Side-chain changes in a minibinder against a Vibrio antitoxin

The binder covers a mostly helical surface where nonpolar side chains sit among charged and polar ones. That surface belongs to an antitoxin Xre/MbcA/ParS-like toxin-binding domain-containing protein from Vibrio.

Target sequence: MPHDIDETVIVAKAIVKMFTHWGLQDSTQLKILGMSDSDDVVLRDMRDGSTGLPNEGEIRSRARHLLTIHKYLRLLYPQNKELLYGWVKMHNKHLGGLTPLDVMMTGDFQRVITLLNKQVQH

Starting binder, 70 residues: SMADILALLLGFLGMTDAFQKVVEAVANGESLSDVDLDGVEDREDLWDLTDADLEYLAREYMRLQREAAQ

Co-folded model of the target and the binder:
């Protein structure tokens, strides 16, 4: 139905596209969203628009953090696609030599967001 | 909440030239099929969203911009 816009499907498409730009394997995408390995079908359905972002608090919290990270990266690197899409895989001295992806894999999105926020403020 | 997530998505989209062209077209009552994105480097940032999705997002973007101005 044209008038039945599903915001959760829109958000799901955005998240999965962002993961594609970052070059993440499916297992990494599942882990970052807080989904189990058995949820690979849900992830595929999110890509093709047949389902939306699950109505799970932890998943939605992680989605919010991911979009925040993406927004800051766009502010910092609006004209540098290599950095915009590659930054999460780059070793970072402010993260003790870890990559932002390593930190996100532990669930510590706030540490990455705080780092980016400081860079945006300058 | 989903509203907070959508606001973040719209904040990101608002930084793109592609989405701003969509917003302008919607604000002017123009068809999105007539929006020329061929020279726009960030066109891929609209993802695989339909024209209906884009029109919806553009209207929500304009609503949030009005609220922020108050």
């Amino acid at each position: 139905m044209p008038h039945d816009i599903d915001e959760t499907v829109i958000v799901a498409k955005a998240i999965v596209k962002m993961f594609t730009h970052w070059g993440l394997q499916d297992s990494t995408q599942l882990k970052i969203l807080g989904m189990s390995d058995s949820d690979d079908v849900v992830l595929r359905d999110m890509r093709d628009g047949s389902t939306g972002l699950p109505n799970e608090g932890e998943i939605r919290s992680r989605a919010r953090h991911l979009l925040t990270i993406h927004k800051y990266l766009r502010l910092l690197y609006p004209q540098n696609k290599e950095l915009l899409y590659g930054w999460v895989k780059m070793h970072n001295k402010h993260l003790g030599g870890l990559t932002p992806l390593d930190v996100m894999m532990t669930g510590d999105f706030q540490r990455v967001i705080t780092l980016l926020n400081k860079q945006v403020q300058h | 909440s989903m509203a907070d997530i959508l606001a973040l998505l719209l904040g990101f989209l608002g930084m793109t030239d592609a989405f701003q062209k969509v917003v302008e077209a919607v604000a002017n009552g123009e068809s999105l099929s007539d929006v020329d994105l061929d020279g726009v480097e960030d066109r891929e940032d609209l993802w695989d969203l339909t024209d209906a999705d884009l029109e919806y997002l553009a209207r929500e973007y304009m609503r949030l911009q009005r609220e922020a101005a108050q």

No experiment stands behind these structures or binding outcomes; all are computed predictions. Each variant is built from, and compared with, the current lead, initially the starting binder. Residues belong to the binder unless I assign them to the target.

If I had to sum up the prediction for D45G with L57V in a word, it'd be neutral. In helix 3, glycine gives up the salt bridge to target R74, and neighbouring E44 loses its links to target K81 and Y85. In helix 4, valine still rests against target I10. Those polar contacts seem dispensable here, and the lead stays.

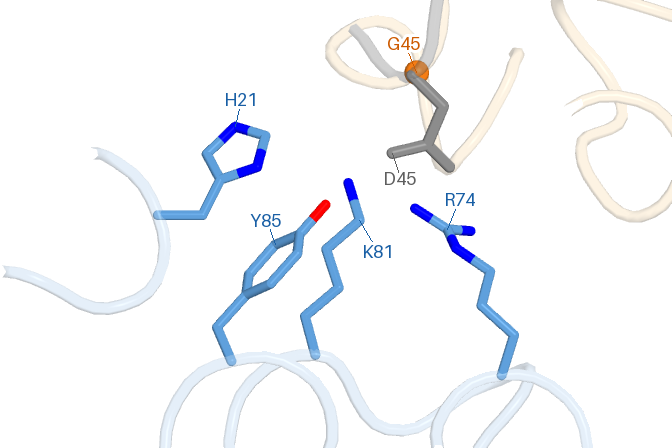
D45G and L57V with target H21, R74, K81 and Y85, showing old side chains in gray, new ones in orange and target residues in blue. Dashes in these pictures mark polar contacts in a single prediction; the text follows the consensus of the predictions, so the two can differ.

Predicted consequence of L9K with F12G: weakened binding. In helix 1, lysine lies against target A14, which leucine only grazes, while glycine removes the ring that covers target H70 and K71. W47 also loses its packing against target A14 and K17. The missing ring or a charge in nonpolar surroundings could be responsible.

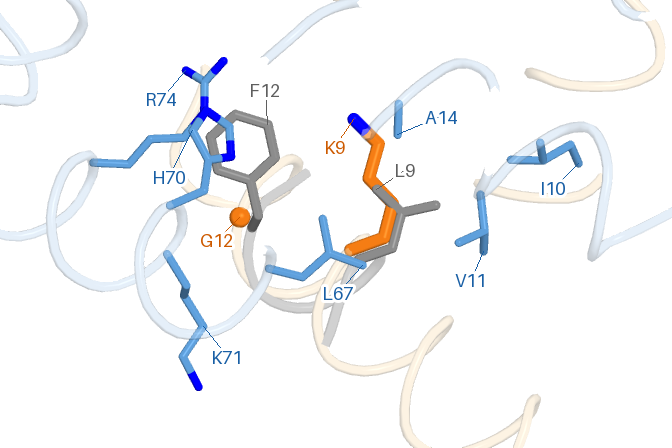
L9K and F12G with target I10, V11, A14, L67, H70, K71 and R74.

E41Y likely leaves complex formation unaffected. The loop glutamate only brushes target K81, whereas tyrosine lies against target Q79 and K81 and hydrogen-bonds to their backbone. The added contacts don't explain the flat result.

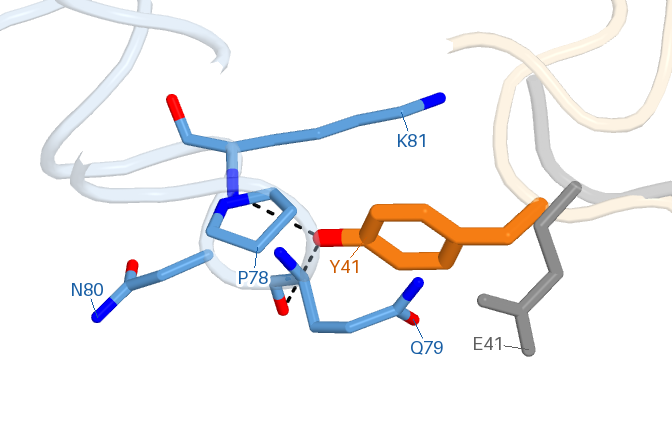
E41Y beside target P78, Q79, N80 and K81.

In a word, the prediction for M2E is worse. At the start of helix 1, methionine sits against target T8 and R60, and glutamate keeps only the threonine contact. No salt bridge forms with the arginine, which suggests that this spot rewards nonpolar packing over charge.

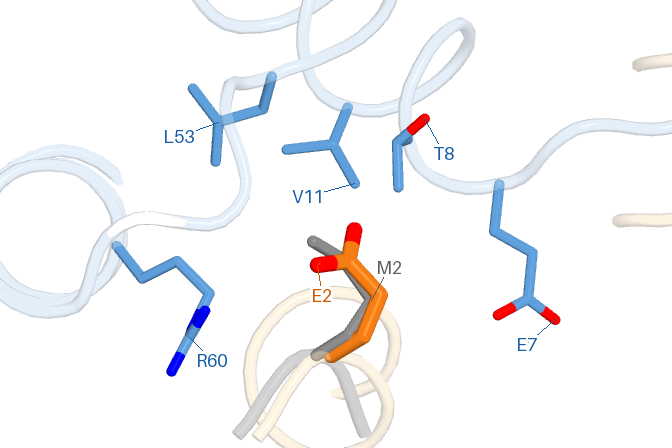
M2E with target E7, T8, V11, L53 and R60.

Expected consequence of L8E: strengthened binding. Leucine in helix 1 leans on target R64 and L67. Glutamate keeps target L67, meets target T68 with packing and a hydrogen bond, and forms a salt bridge with target K71. Elsewhere, D42 pairs with target R74 and W47 reaches target H70, though E44 and L49 lose contacts. Glutamate plausibly fits because its carbon stem can pack while its tip finds polar partners. This variant becomes the current lead.

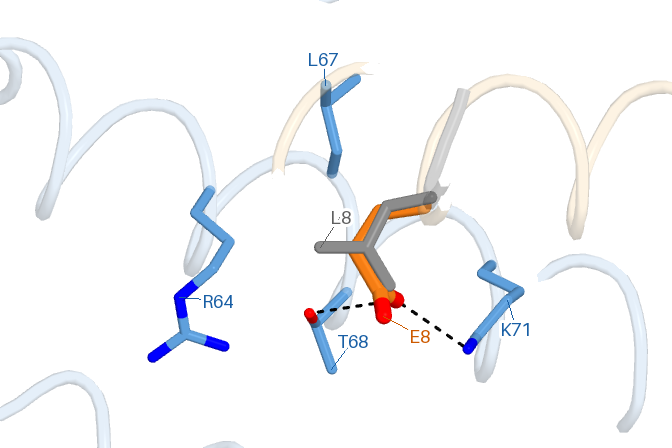
L8E among target R64, L67, T68 and K71.

M2G likely disfavors complex formation. In the current lead, methionine touches target E7, T8, V11 and R60, while glycine holds on to nothing. As with glutamate, lost packing is the probable cause.

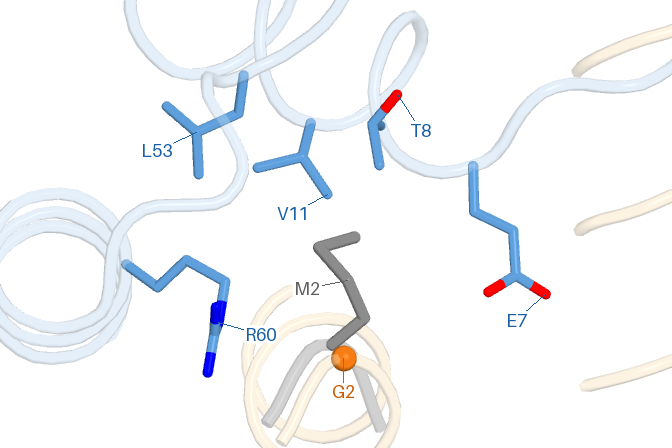
M2G with target E7, T8, V11, L53 and R60.

My one word for the computed effect of D45K would be neutral. Salt bridges to target R74 and K81 disappear, and lysine finds no lasting partner. New contacts from the M15 backbone to target R74 and from L49 to target K13 may compensate, but the earlier glycine also suggests that this aspartate is optional.

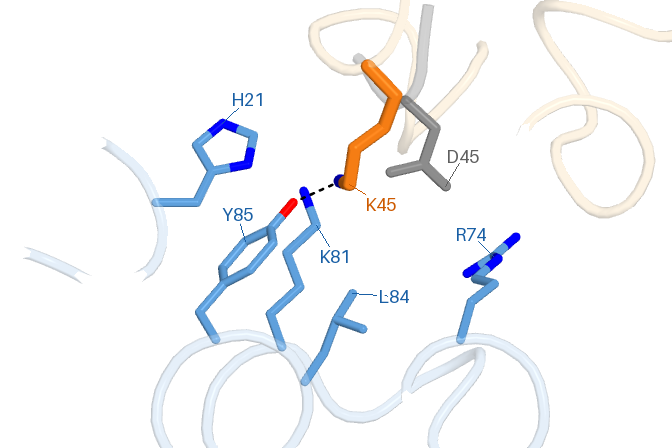
D45K near target H21, R74, K81, L84 and Y85.

Predicted consequence of L6E with E8Y: greatly weakened binding. In helix 1, L6 packs against target E7, so the change sets two negative charges close together. Tyrosine at position 8 lies against target R64 and L67 but forfeits the bonds to target T68 and K71. D42 and D45 lose salt bridges too. Repulsion and lost polar pairing may both contribute, and this variant can't separate them.

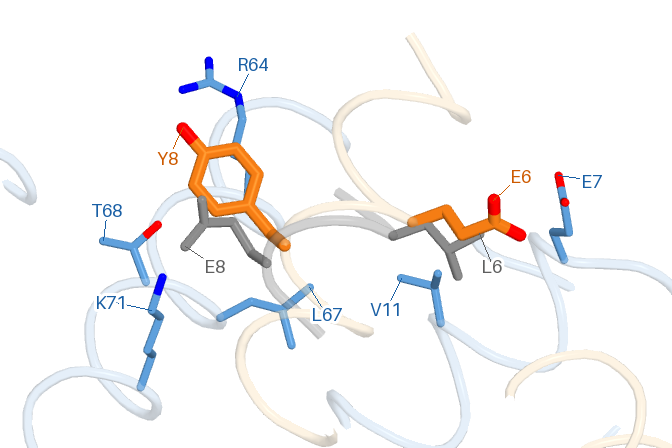
L6E and E8Y with target E7, V11, R64, L67, T68 and K71.

T50E likely makes little difference to complex formation. The loop threonine skims target K13, and glutamate only skims target H3 and K13. Nearby contacts shuffle, with D53 losing its salt bridge to target K13 and A52 meeting target H3.

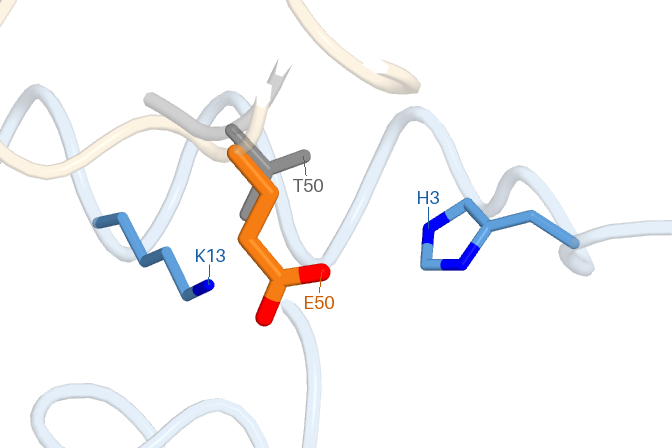
T50E near target H3 and K13.

Summed up in a word, I5V with L49V is predicted to be neutral. Valine in helix 1 reaches target V11, R60 and R64 just as isoleucine does, and loop position 49 makes only glancing contact either way. Slightly smaller nonpolar side chains appear to suffice.

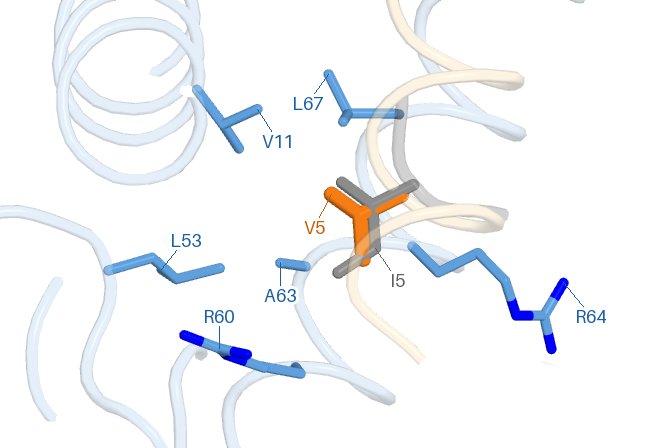
I5V with target V11, L53, R60, A63, R64 and L67.

Modelled consequence of E44K: preserved binding. In the current lead, this helix 3 glutamate hardly reaches target K81 and Y85, and lysine hardly reaches target K17. The charge reversal presumably has little to disrupt.

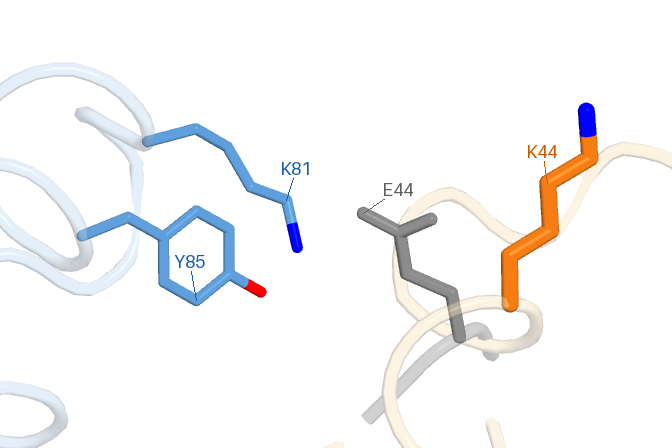
E44K near target K81 and Y85.

D53T likely leaves complex formation as it is. Threonine in helix 4 keeps the packing against target I10 but drops the salt bridge to target K13. That bridge may be worth little, as is common when water competes for both charges.

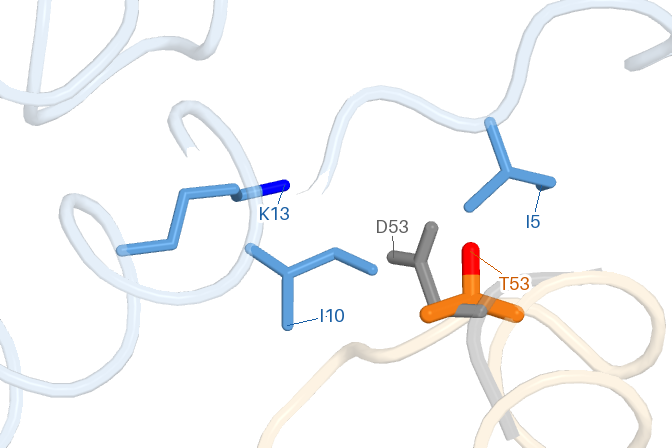
D53T beside target I5, I10 and K13.

If I had to put the prediction for M15Y with D53E in a word, it'd be better. Tyrosine at the end of helix 1 covers target K71, R74 and L75, as methionine does, and glutamate keeps aspartate's contacts with target I10 and K13. Elsewhere, L9, D48 and L49 gain contacts with target L67, K13 and I10 respectively, while D45 and W47 lose contacts. A broader ring or a longer acid may fit more comfortably, but neither can take the credit alone. Both join L8E in the current lead.

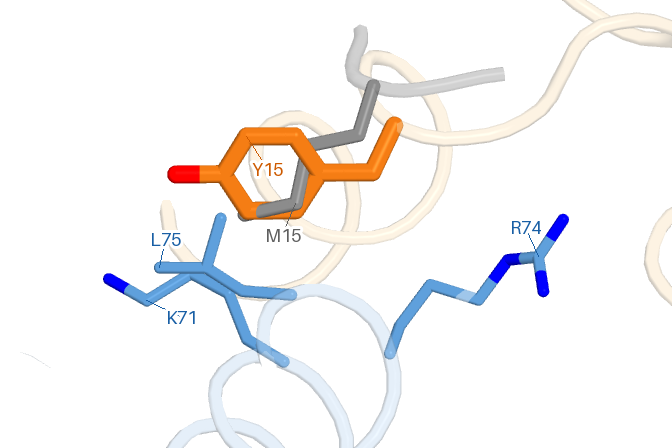
M15Y against target K71, R74 and L75.

Expected consequence of D17P: preserved binding. Neither residue makes a lasting target contact from helix 2. Proline often disrupts helices, but is probably tolerated here because it sits at the start of one.

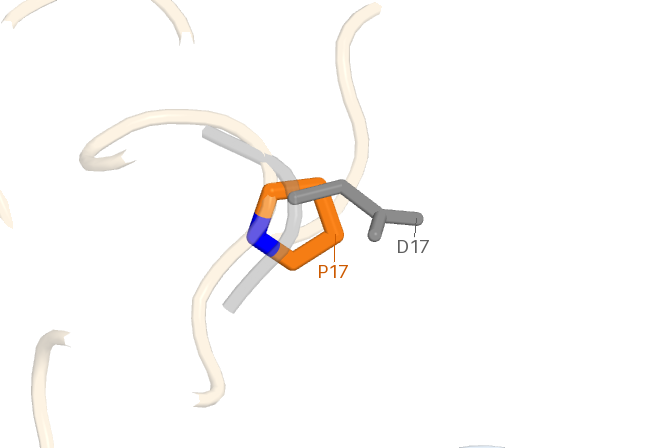
D17P, with no target residue close enough to draw.

T16S likely has no real effect on complex formation. Both small hydroxyl side chains just brush target R74 from a loop. Y15 loses its packing against target K71, apparently at little cost.

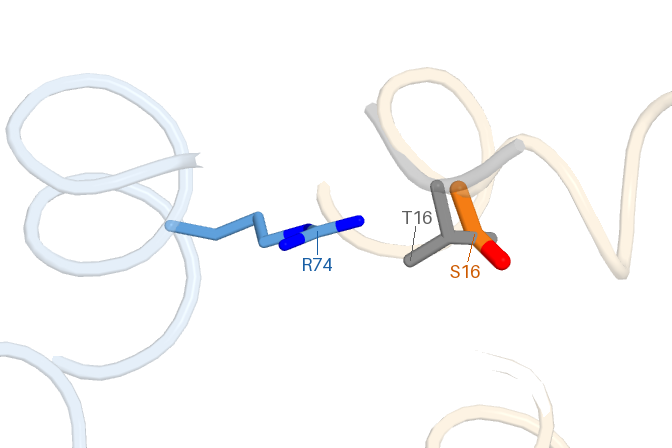
T16S near target R74.

For M2W with F12S, my one-word reading of the prediction is neutral. Tryptophan keeps target T8, V11 and R60, trades target E7 for L53, and hydrogen-bonds to target N55. Serine replaces the ring's packing against target H70 and R74 with hydrogen bonds and still touches target K71. Each change may be harmless, or a gain may hide a loss. Neither is carried forward.

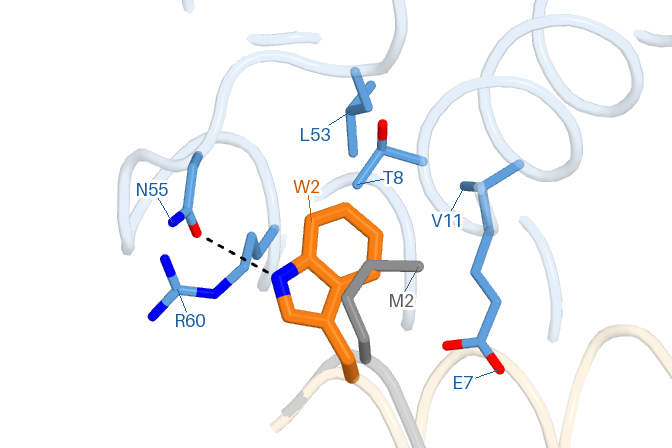
M2W with target E7, T8, V11, L53, N55 and R60.

Computed consequence of E8R with L57Y: greatly weakened binding. Beforehand, E8 bonds to target T68 and K71, and L57 rests on target I10. The variant can't be placed reliably on the target, so there are no new contacts to read. I suspect repulsion between arginine and target K71, though the bulkier tyrosine could also interfere.

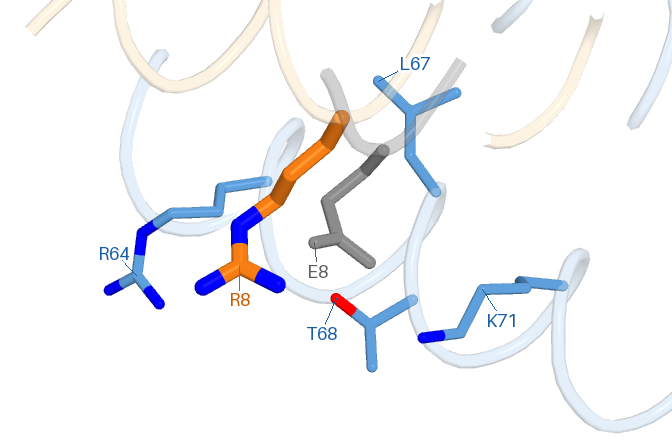
E8R with target R64, L67, T68 and K71.

W47E likely favors complex formation. In the current lead, the helix 3 tryptophan only grazes target K17, whereas glutamate forms a salt bridge with it. Exchanging an underused ring for a complementary charge seems to outweigh the lost contact between L49 and target I10. The change is kept.

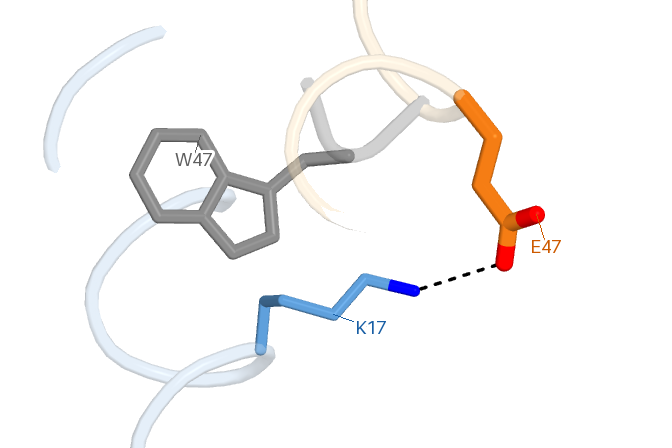
W47E beside target K17, with the old binder laid onto the new pose.

The best design overall carries L8E, M15Y, W47E and D53E. It is predicted to bind far better than the start, with a confidently modelled interface.

Final sequence: SMADILAELLGFLGYTDAFQKVVEAVANGESLSDVDLDGVEDREDLEDLTDAELEYLAREYMRLQREAAQ

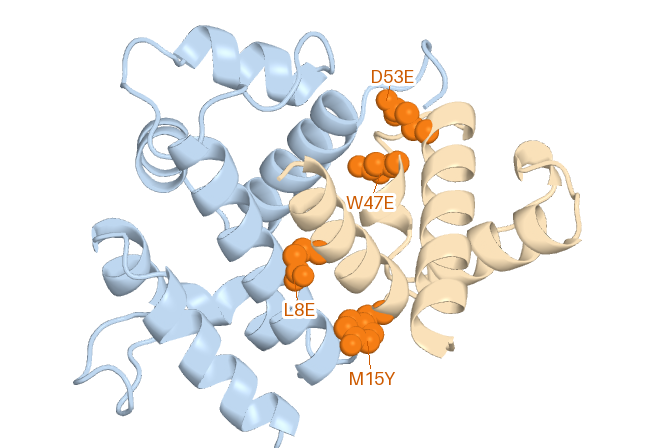
The whole final complex, with the target in pale blue, the binder in pale orange and side chains that differ from the start as orange spheres.

For this target, the predictions favor a mostly nonpolar face on helix 1. Position 2 wants a sizeable hydrophobic side chain against target T8 and V11, while I5, L6 and L9 pack across target E7, V11, A14, R60, R64 and L67. F12 and Y15 cover the area around target K71 and R74, although neither ring is tested alone. On helix 4, E53, Y56 and L57 cover target I5, E7 and I10.

The clearest predicted gains come from glutamate at position 8, facing target T68 and K71, and at position 47, facing target K17. Placement seems to matter more than net charge, since reversing the charge at 44 or 45, or adding an acid at 50, changes little. The predictions argue against glycine or glutamate at position 2. With the caution due to paired changes, they also argue against an acid at 6, tyrosine or arginine at 8, and lysine at 9 combined with glycine at 12.